Substitutions in a minibinder against DnaJ

The target was the molecular chaperone DnaJ from Nitratireductor, possibly a single domain of it.

Target sequence: MAENAPGIETPDPPEDPLPPADPGAIAAELKIAYARWPKDFDRIRREFARDNHPDKVAPHRRERALVRMQIANMLIDRAKRNAAAKR

Starting binder sequence: NDDDDDGVSPDDRMLRKDARNRARQLDDAIRGAPNDRRARRAAREAARGLAGLSGVMSRRQLRRALRIANRALRRGFAFDEIRDLRDVLRRKLA

Co-folded model of the target and the binder:
């Protein structure tokens, strides 16, 4: 039974891997946990859209960008509602 | 006693499922040694995600995640991401 250790040489990662689509990763990227005031949420929404707009990414990334925008908007809207309810 | 699902949309149910997976990730990661690079990276990633999902979590999820965060600190996973998570969870539960 000859099973060698995994090779130490790996190919370089793709130069533009797809960004994550899972909600927790997006929530962390947004830093939504630290937002409190309406202008925080407005800024987070603008900055995420500016950086992740489907028109600004390569074609193979466009579908992922749409999903990420949808999830980000869900998270921002809910965080904004929760912050308003606490006030 | 079963209020957790009242008015929970399919989207919120999906977000809460992700939060549950991240709480399990954190719990699993902190079973490892606090100086293990893989365990530390996994704990950091899970804590960041949980903090960001805290606004959609049920009170039961918030309490469980807080217990896990406190255990992480006791086991030596004392980094900013875990402390931040604990503080966010405490605020939501207050």

All structures and effects on binding described here were computed, not measured.

Round 1. D12->E and D84->Y replaced two binder aspartates: D12 had formed a salt bridge with target R78, and D84 a hydrogen bond with target Y34. Their predicted effect was to weaken binding greatly. No reliable pose emerged. Glutamate kept the charge, so its extra length or the tyrosine's bulk may have been responsible.

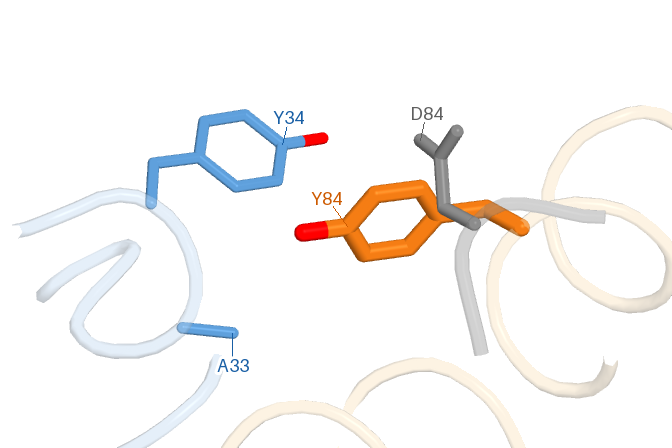
D84->Y near target A33 and Y34, with the old side chain gray, the new one orange and target residues blue. Only one of the repeated predictions is pictured each time, with dashes for its possible hydrogen bonds; the text follows the consensus of the predictions, so the two can differ.

Round 2. D18->S removed a negative charge close to target D22, and G55->M replaced a glycine whose backbone hydrogen-bonded to target N82. The modelled variant seemed to bind about as strongly as the incumbent, the best design so far, which stayed. S18 hydrogen-bonded to target D22, and M55 lay against target L75, R78, A79 and N82. Binder V56 lost contact with target R78, possibly offsetting these gains.

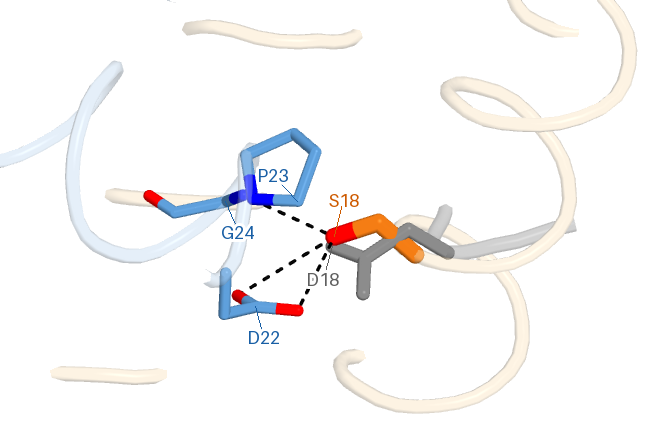
D18->S beside target D22, P23 and G24.

Round 3. R22->F replaced the binder's salt-bridge partner for target D22, while L73->I altered a residue without steady target contact. The model suggested far lower affinity, and could not place the binder confidently. Phenylalanine may have left the target carboxylate without a polar partner, though isoleucine could also have disturbed the binder's third helix.

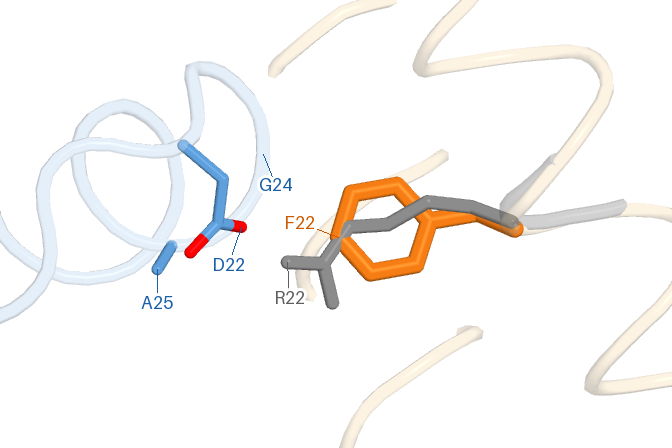
R22->F, laid onto the earlier design's pose, with target D22, G24 and A25.

Round 4. D11->W, D12->Y and D18->L replaced first-helix aspartates that had touched target M74, R78 and P23, respectively. The variant showed much poorer predicted binding. Its placement was uncertain, but the new side chains could supply neither the salt bridge to target R78 nor D18's hydrogen bond to the target G24 backbone, both plausible costs.

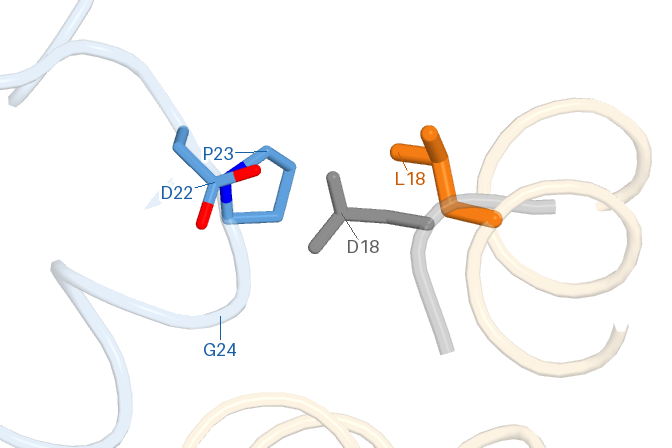
D18->L beside target D22, P23 and G24.

Round 5. R22->P removed the arginine paired with target D22, and L53->Q replaced a second-helix leucine resting on target P23, G24 and A27. Versus the incumbent, the pair was predicted to bind far worse. No dependable complex formed in the model. Proline may have disrupted the first helix, and glutamine probably suited that nonpolar patch poorly.

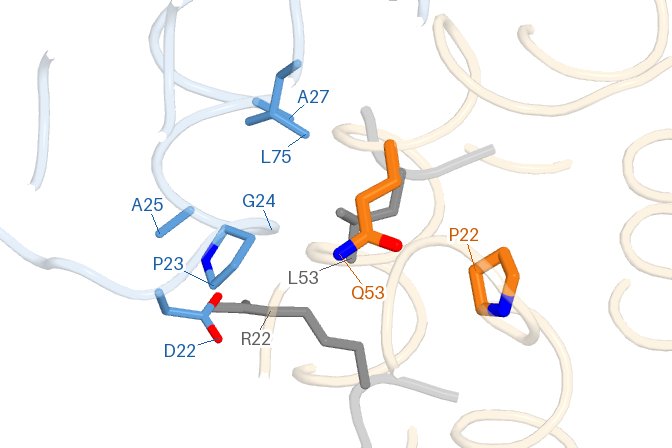
L53->Q and R22->P near target D22, P23, G24 and A27.

Round 6. D11->V, G49->W and V56->D changed a contact with target M74, a glycine grazing target G24, A27 and A28, and a contact with target R78, respectively. Compared with the incumbent, they were predicted to reduce affinity sharply. The pose was unresolved. Tryptophan may have been too large where the helices approached closely.

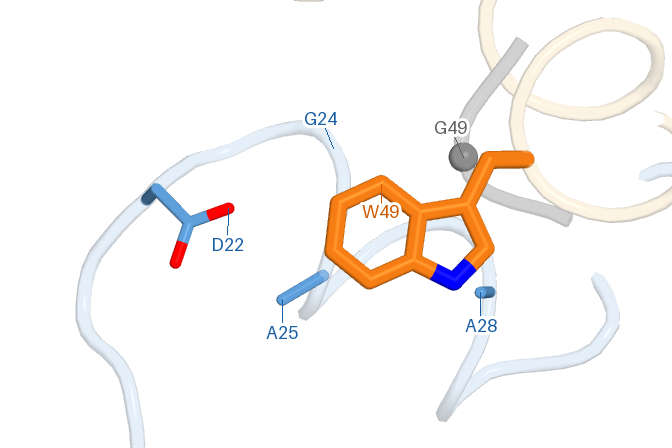
G49->W facing target G24, A25 and A28.

Round 7. D18->V replaced the aspartate hydrogen-bonded to target G24, and R91->E reversed a fourth-helix charge that only brushed target K86. What they did to modelled binding was weaken it severely. E91 made a backbone hydrogen bond with target K86, but V18 kept only its contact with target P23, and binder L53 left target P23 and G24. Those losses suggested that removing the charge at 18 was not enough without a hydrogen-bonding group.

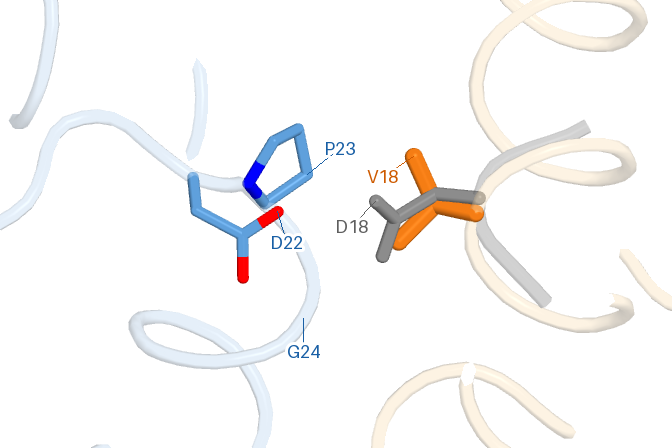
D18->V beside target D22, P23 and G24.

Round 8. M14->Q replaced a methionine lying against target M74, while G49->A and R91->N changed residues in faint contact with target G24 and K86. The variant seemed, in the model, to bind less strongly than the incumbent. A49 settled against target G24, but Q14 held no steady contact, binder L53 left target A27, and binder D84 lost its hydrogen bond to target Y34. These losses probably outweighed the added methyl group.

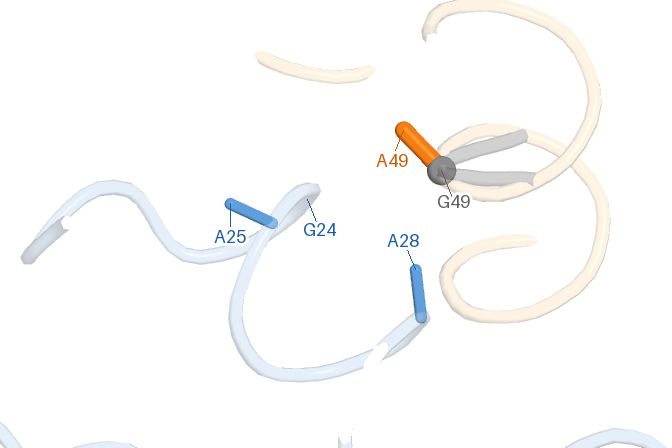
G49->A, with the old binder laid onto the new pose, near target G24, A25 and A28.

Round 9. G49->V and L53->N altered the binder's face toward target G24 and A27, and D84->N removed the charge from target Y34's hydrogen-bond partner. The model put affinity far lower than before and gave no trustworthy pose. Branched valine may have crowded the surface, while asparagine at 53 would have covered it less well than leucine.

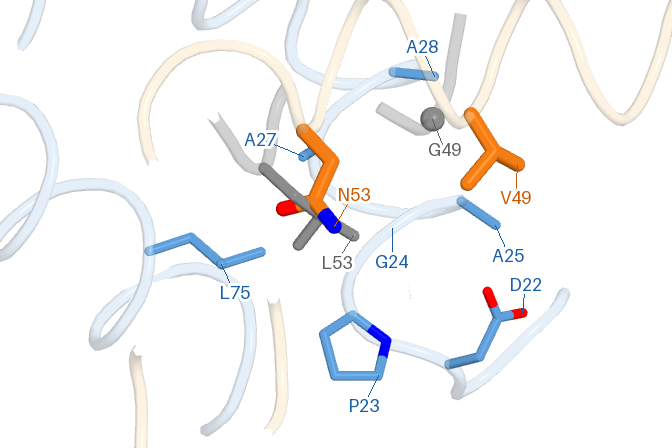
L53->N and G49->V near target P23, G24, A27 and A28.

Round 10. R22->Y replaced the arginine paired with target D22, while G49->A and G55->M added side chains near target G24 and N82. The variant showed better predicted binding and became the incumbent, carrying all three forward. Y22 hydrogen-bonded to target D22 and lay against it and G24. A49 also met target G24, and M55 spanned target L75, R78, A79 and N82, although binder L53 lost target P23 and A27. Tyrosine's hydroxyl plausibly supplied what phenylalanine had lacked, but no substitution could be credited alone.

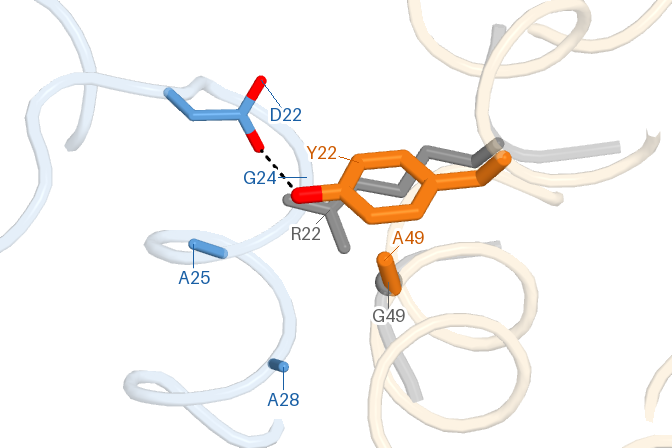
R22->Y and G49->A near target D22, G24, A25 and A28.

Round 11. L15->R replaced a leucine nestled among target P23, M74 and L75; R48->L and A49->D changed residues skimming target A28 and resting on target G24. Versus the incumbent, the trio bound far worse in the prediction. No credible pose resulted. Charges at 15 and 49 were probably costly to bury against these nonpolar surfaces.

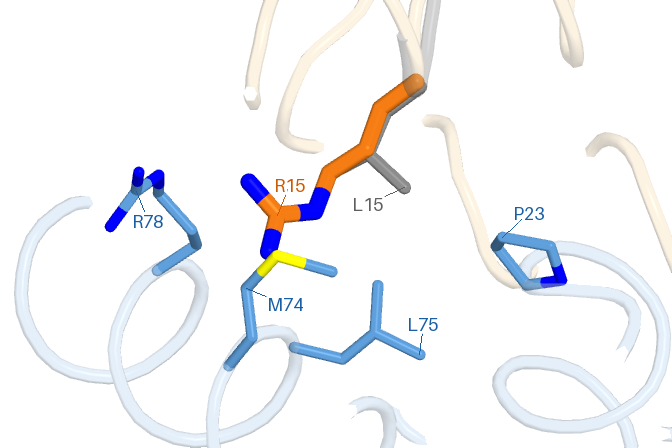
L15->R, laid onto the earlier design's pose, with target P23, M74, L75 and R78.

Round 12. D18->L and L53->E changed two contacts with target G24, and M55->I replaced the methionine reaching target L75, R78, A79 and N82. Compared with the incumbent, they were predicted to reduce affinity greatly. The binder's position was uncertain. As in earlier rounds, a nonpolar residue at 18 or a polar one at 53 was a likely liability.

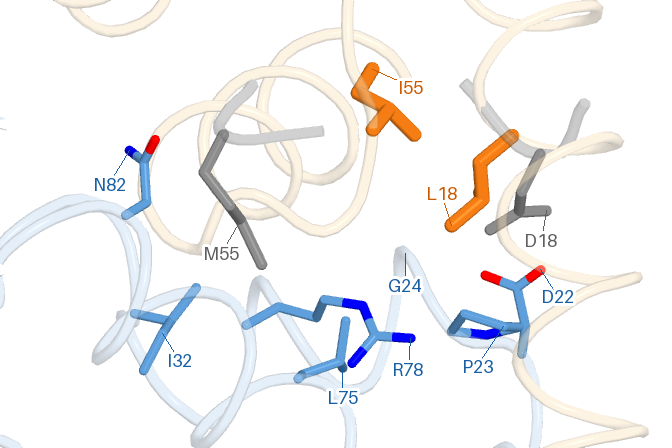
M55->I and D18->L, laid onto the earlier design's pose, near target D22, P23, L75 and N82.

Round 13. D18->W replaced the aspartate beside target D22, G52->W a glycine grazing target A27, I32 and A33, and D84->L an aspartate by then only lightly touching target Y34. The predicted effect was to weaken binding drastically. The model found no convincing arrangement, perhaps because two tryptophans could not fit between closely apposed surfaces.

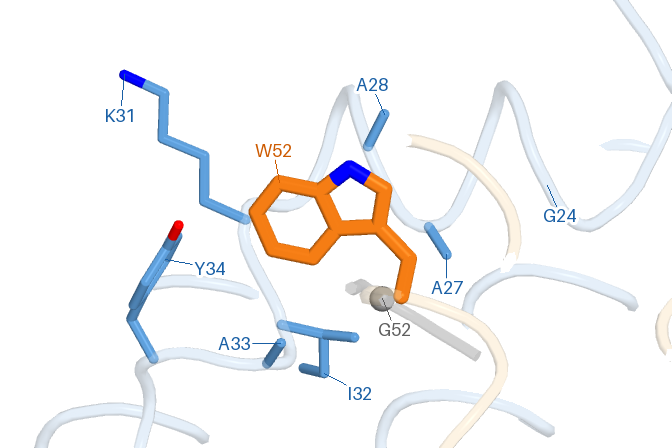
G52->W facing target A27, I32 and A33.

Round 14. D18->S removed the like charge near target D22, and K92->E reversed a lysine at the fringe of target N82 and K86. The modelled variant seemed to bind more strongly than the incumbent and replaced it, keeping both substitutions. S18 hydrogen-bonded to target D22 and the G24 backbone, while E92 gained a hydrogen bond to target N82 and a salt bridge with K86. Binder L53 regained target P23 and A27. Both changes plausibly turned repulsion into attraction, though their shares were not separated.

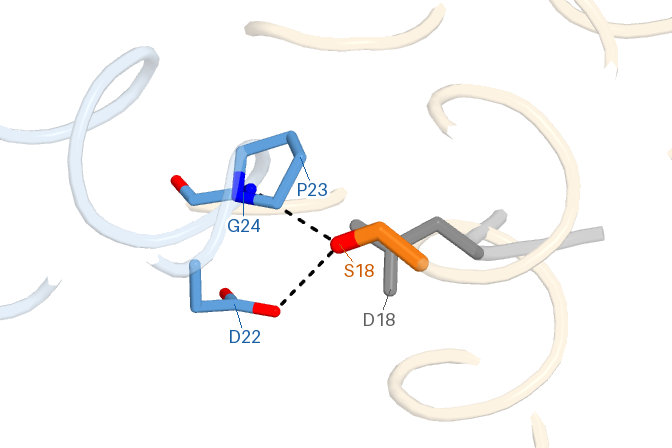
D18->S beside target D22, P23 and G24.

Round 15. R48->F changed a marginal contact with target A28, A49->G removed the methyl against target G24, and E92->K replaced target K86's salt-bridge partner. The model suggested that affinity ended far lower. F48 rested on target A28 and K92 still hydrogen-bonded to target N82, but the salt bridge vanished, G49 hardly reached target G24, and binder D84 lost its hydrogen bond to target Y34. The aromatic contact apparently could not compensate.

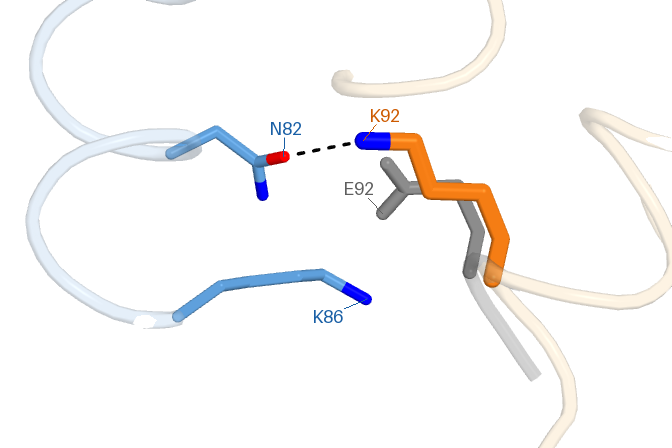
E92->K beside target N82 and K86.

Round 16. M55->V, D84->T and E92->L replaced binder residues that had engaged target L75, Y34 and K86, respectively. The variant showed poorer predicted binding. V55 touched target R78, A79 and N82 but missed L75, T84 met target Y34 without a hydrogen bond, and L92 made only glancing contact. Shorter reach and lost polar pairings probably explained the decline.

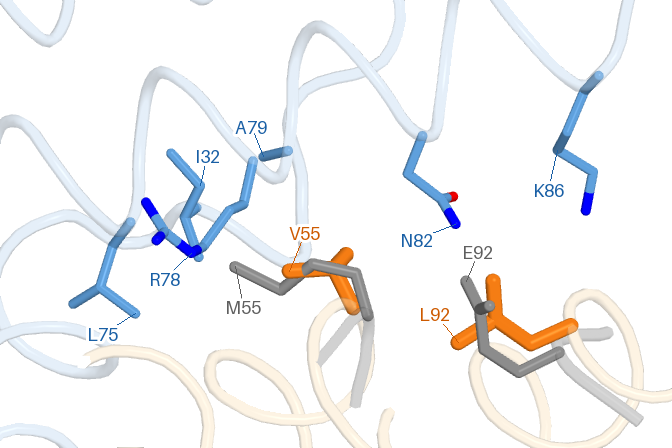
M55->V and E92->L near target L75, A79, N82 and K86.

Round 17. A42->L altered a second-helix residue with no steady target contact, and R91->N one that brushed target A33 and K86. Versus the incumbent, the pair was predicted to bind about equally well, and was not kept. L42 stayed clear of the target and N91 only skimmed target K86, consistent with both being peripheral.

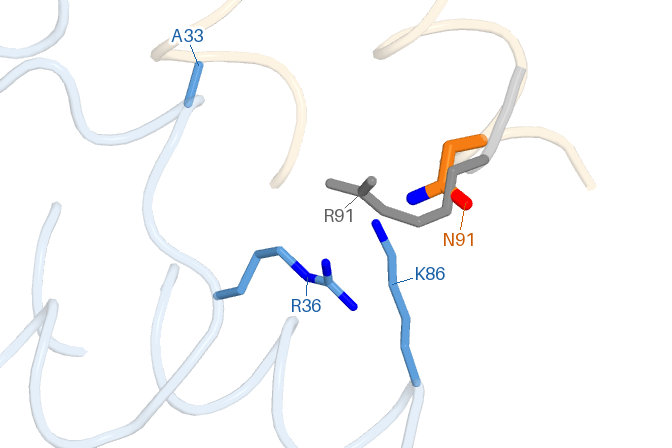
R91->N near target A33, R36 and K86.

The best design came from round 14 and carried D18->S, R22->Y, G49->A, G55->M and K92->E. It had a confidently modelled interface and was predicted to bind far better than the start.

Final binder sequence: NDDDDDGVSPDDRMLRKSARNYARQLDDAIRGAPNDRRARRAAREAARALAGLSMVMSRRQLRRALRIANRALRRGFAFDEIRDLRDVLRRELA

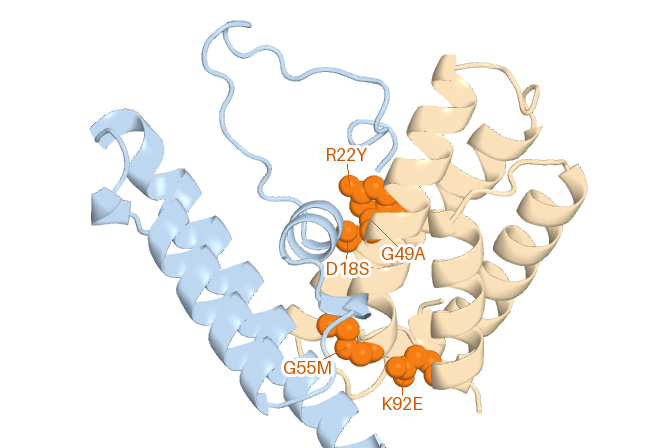
The whole final complex, with the target pale blue, the binder pale orange and side chains differing from the start as orange spheres.

Substitutions always came in groups, so each positional preference remained an inference. Around target D22 and G24, the predictions favored uncharged hydrogen-bond donors: serine at binder 18 and tyrosine at 22. Across target P23, G24, A27, M74 and L75, they favored nonpolar cover from binder M14, L15 and L53, with a small alanine at 49 and a long methionine at 55 reaching target L75, A79 and N82. Acidic binder residues suited the remaining partners: D12 for target R78, D84 for Y34 and E92 for N82 and K86.

The predictions argued against variants with nonpolar residues at binder 18, polar or charged residues at 14, 15 or 53, anything larger than alanine at 49, tryptophan at 52, or proline at 22, and against giving up the acids at 12, 84 and 92.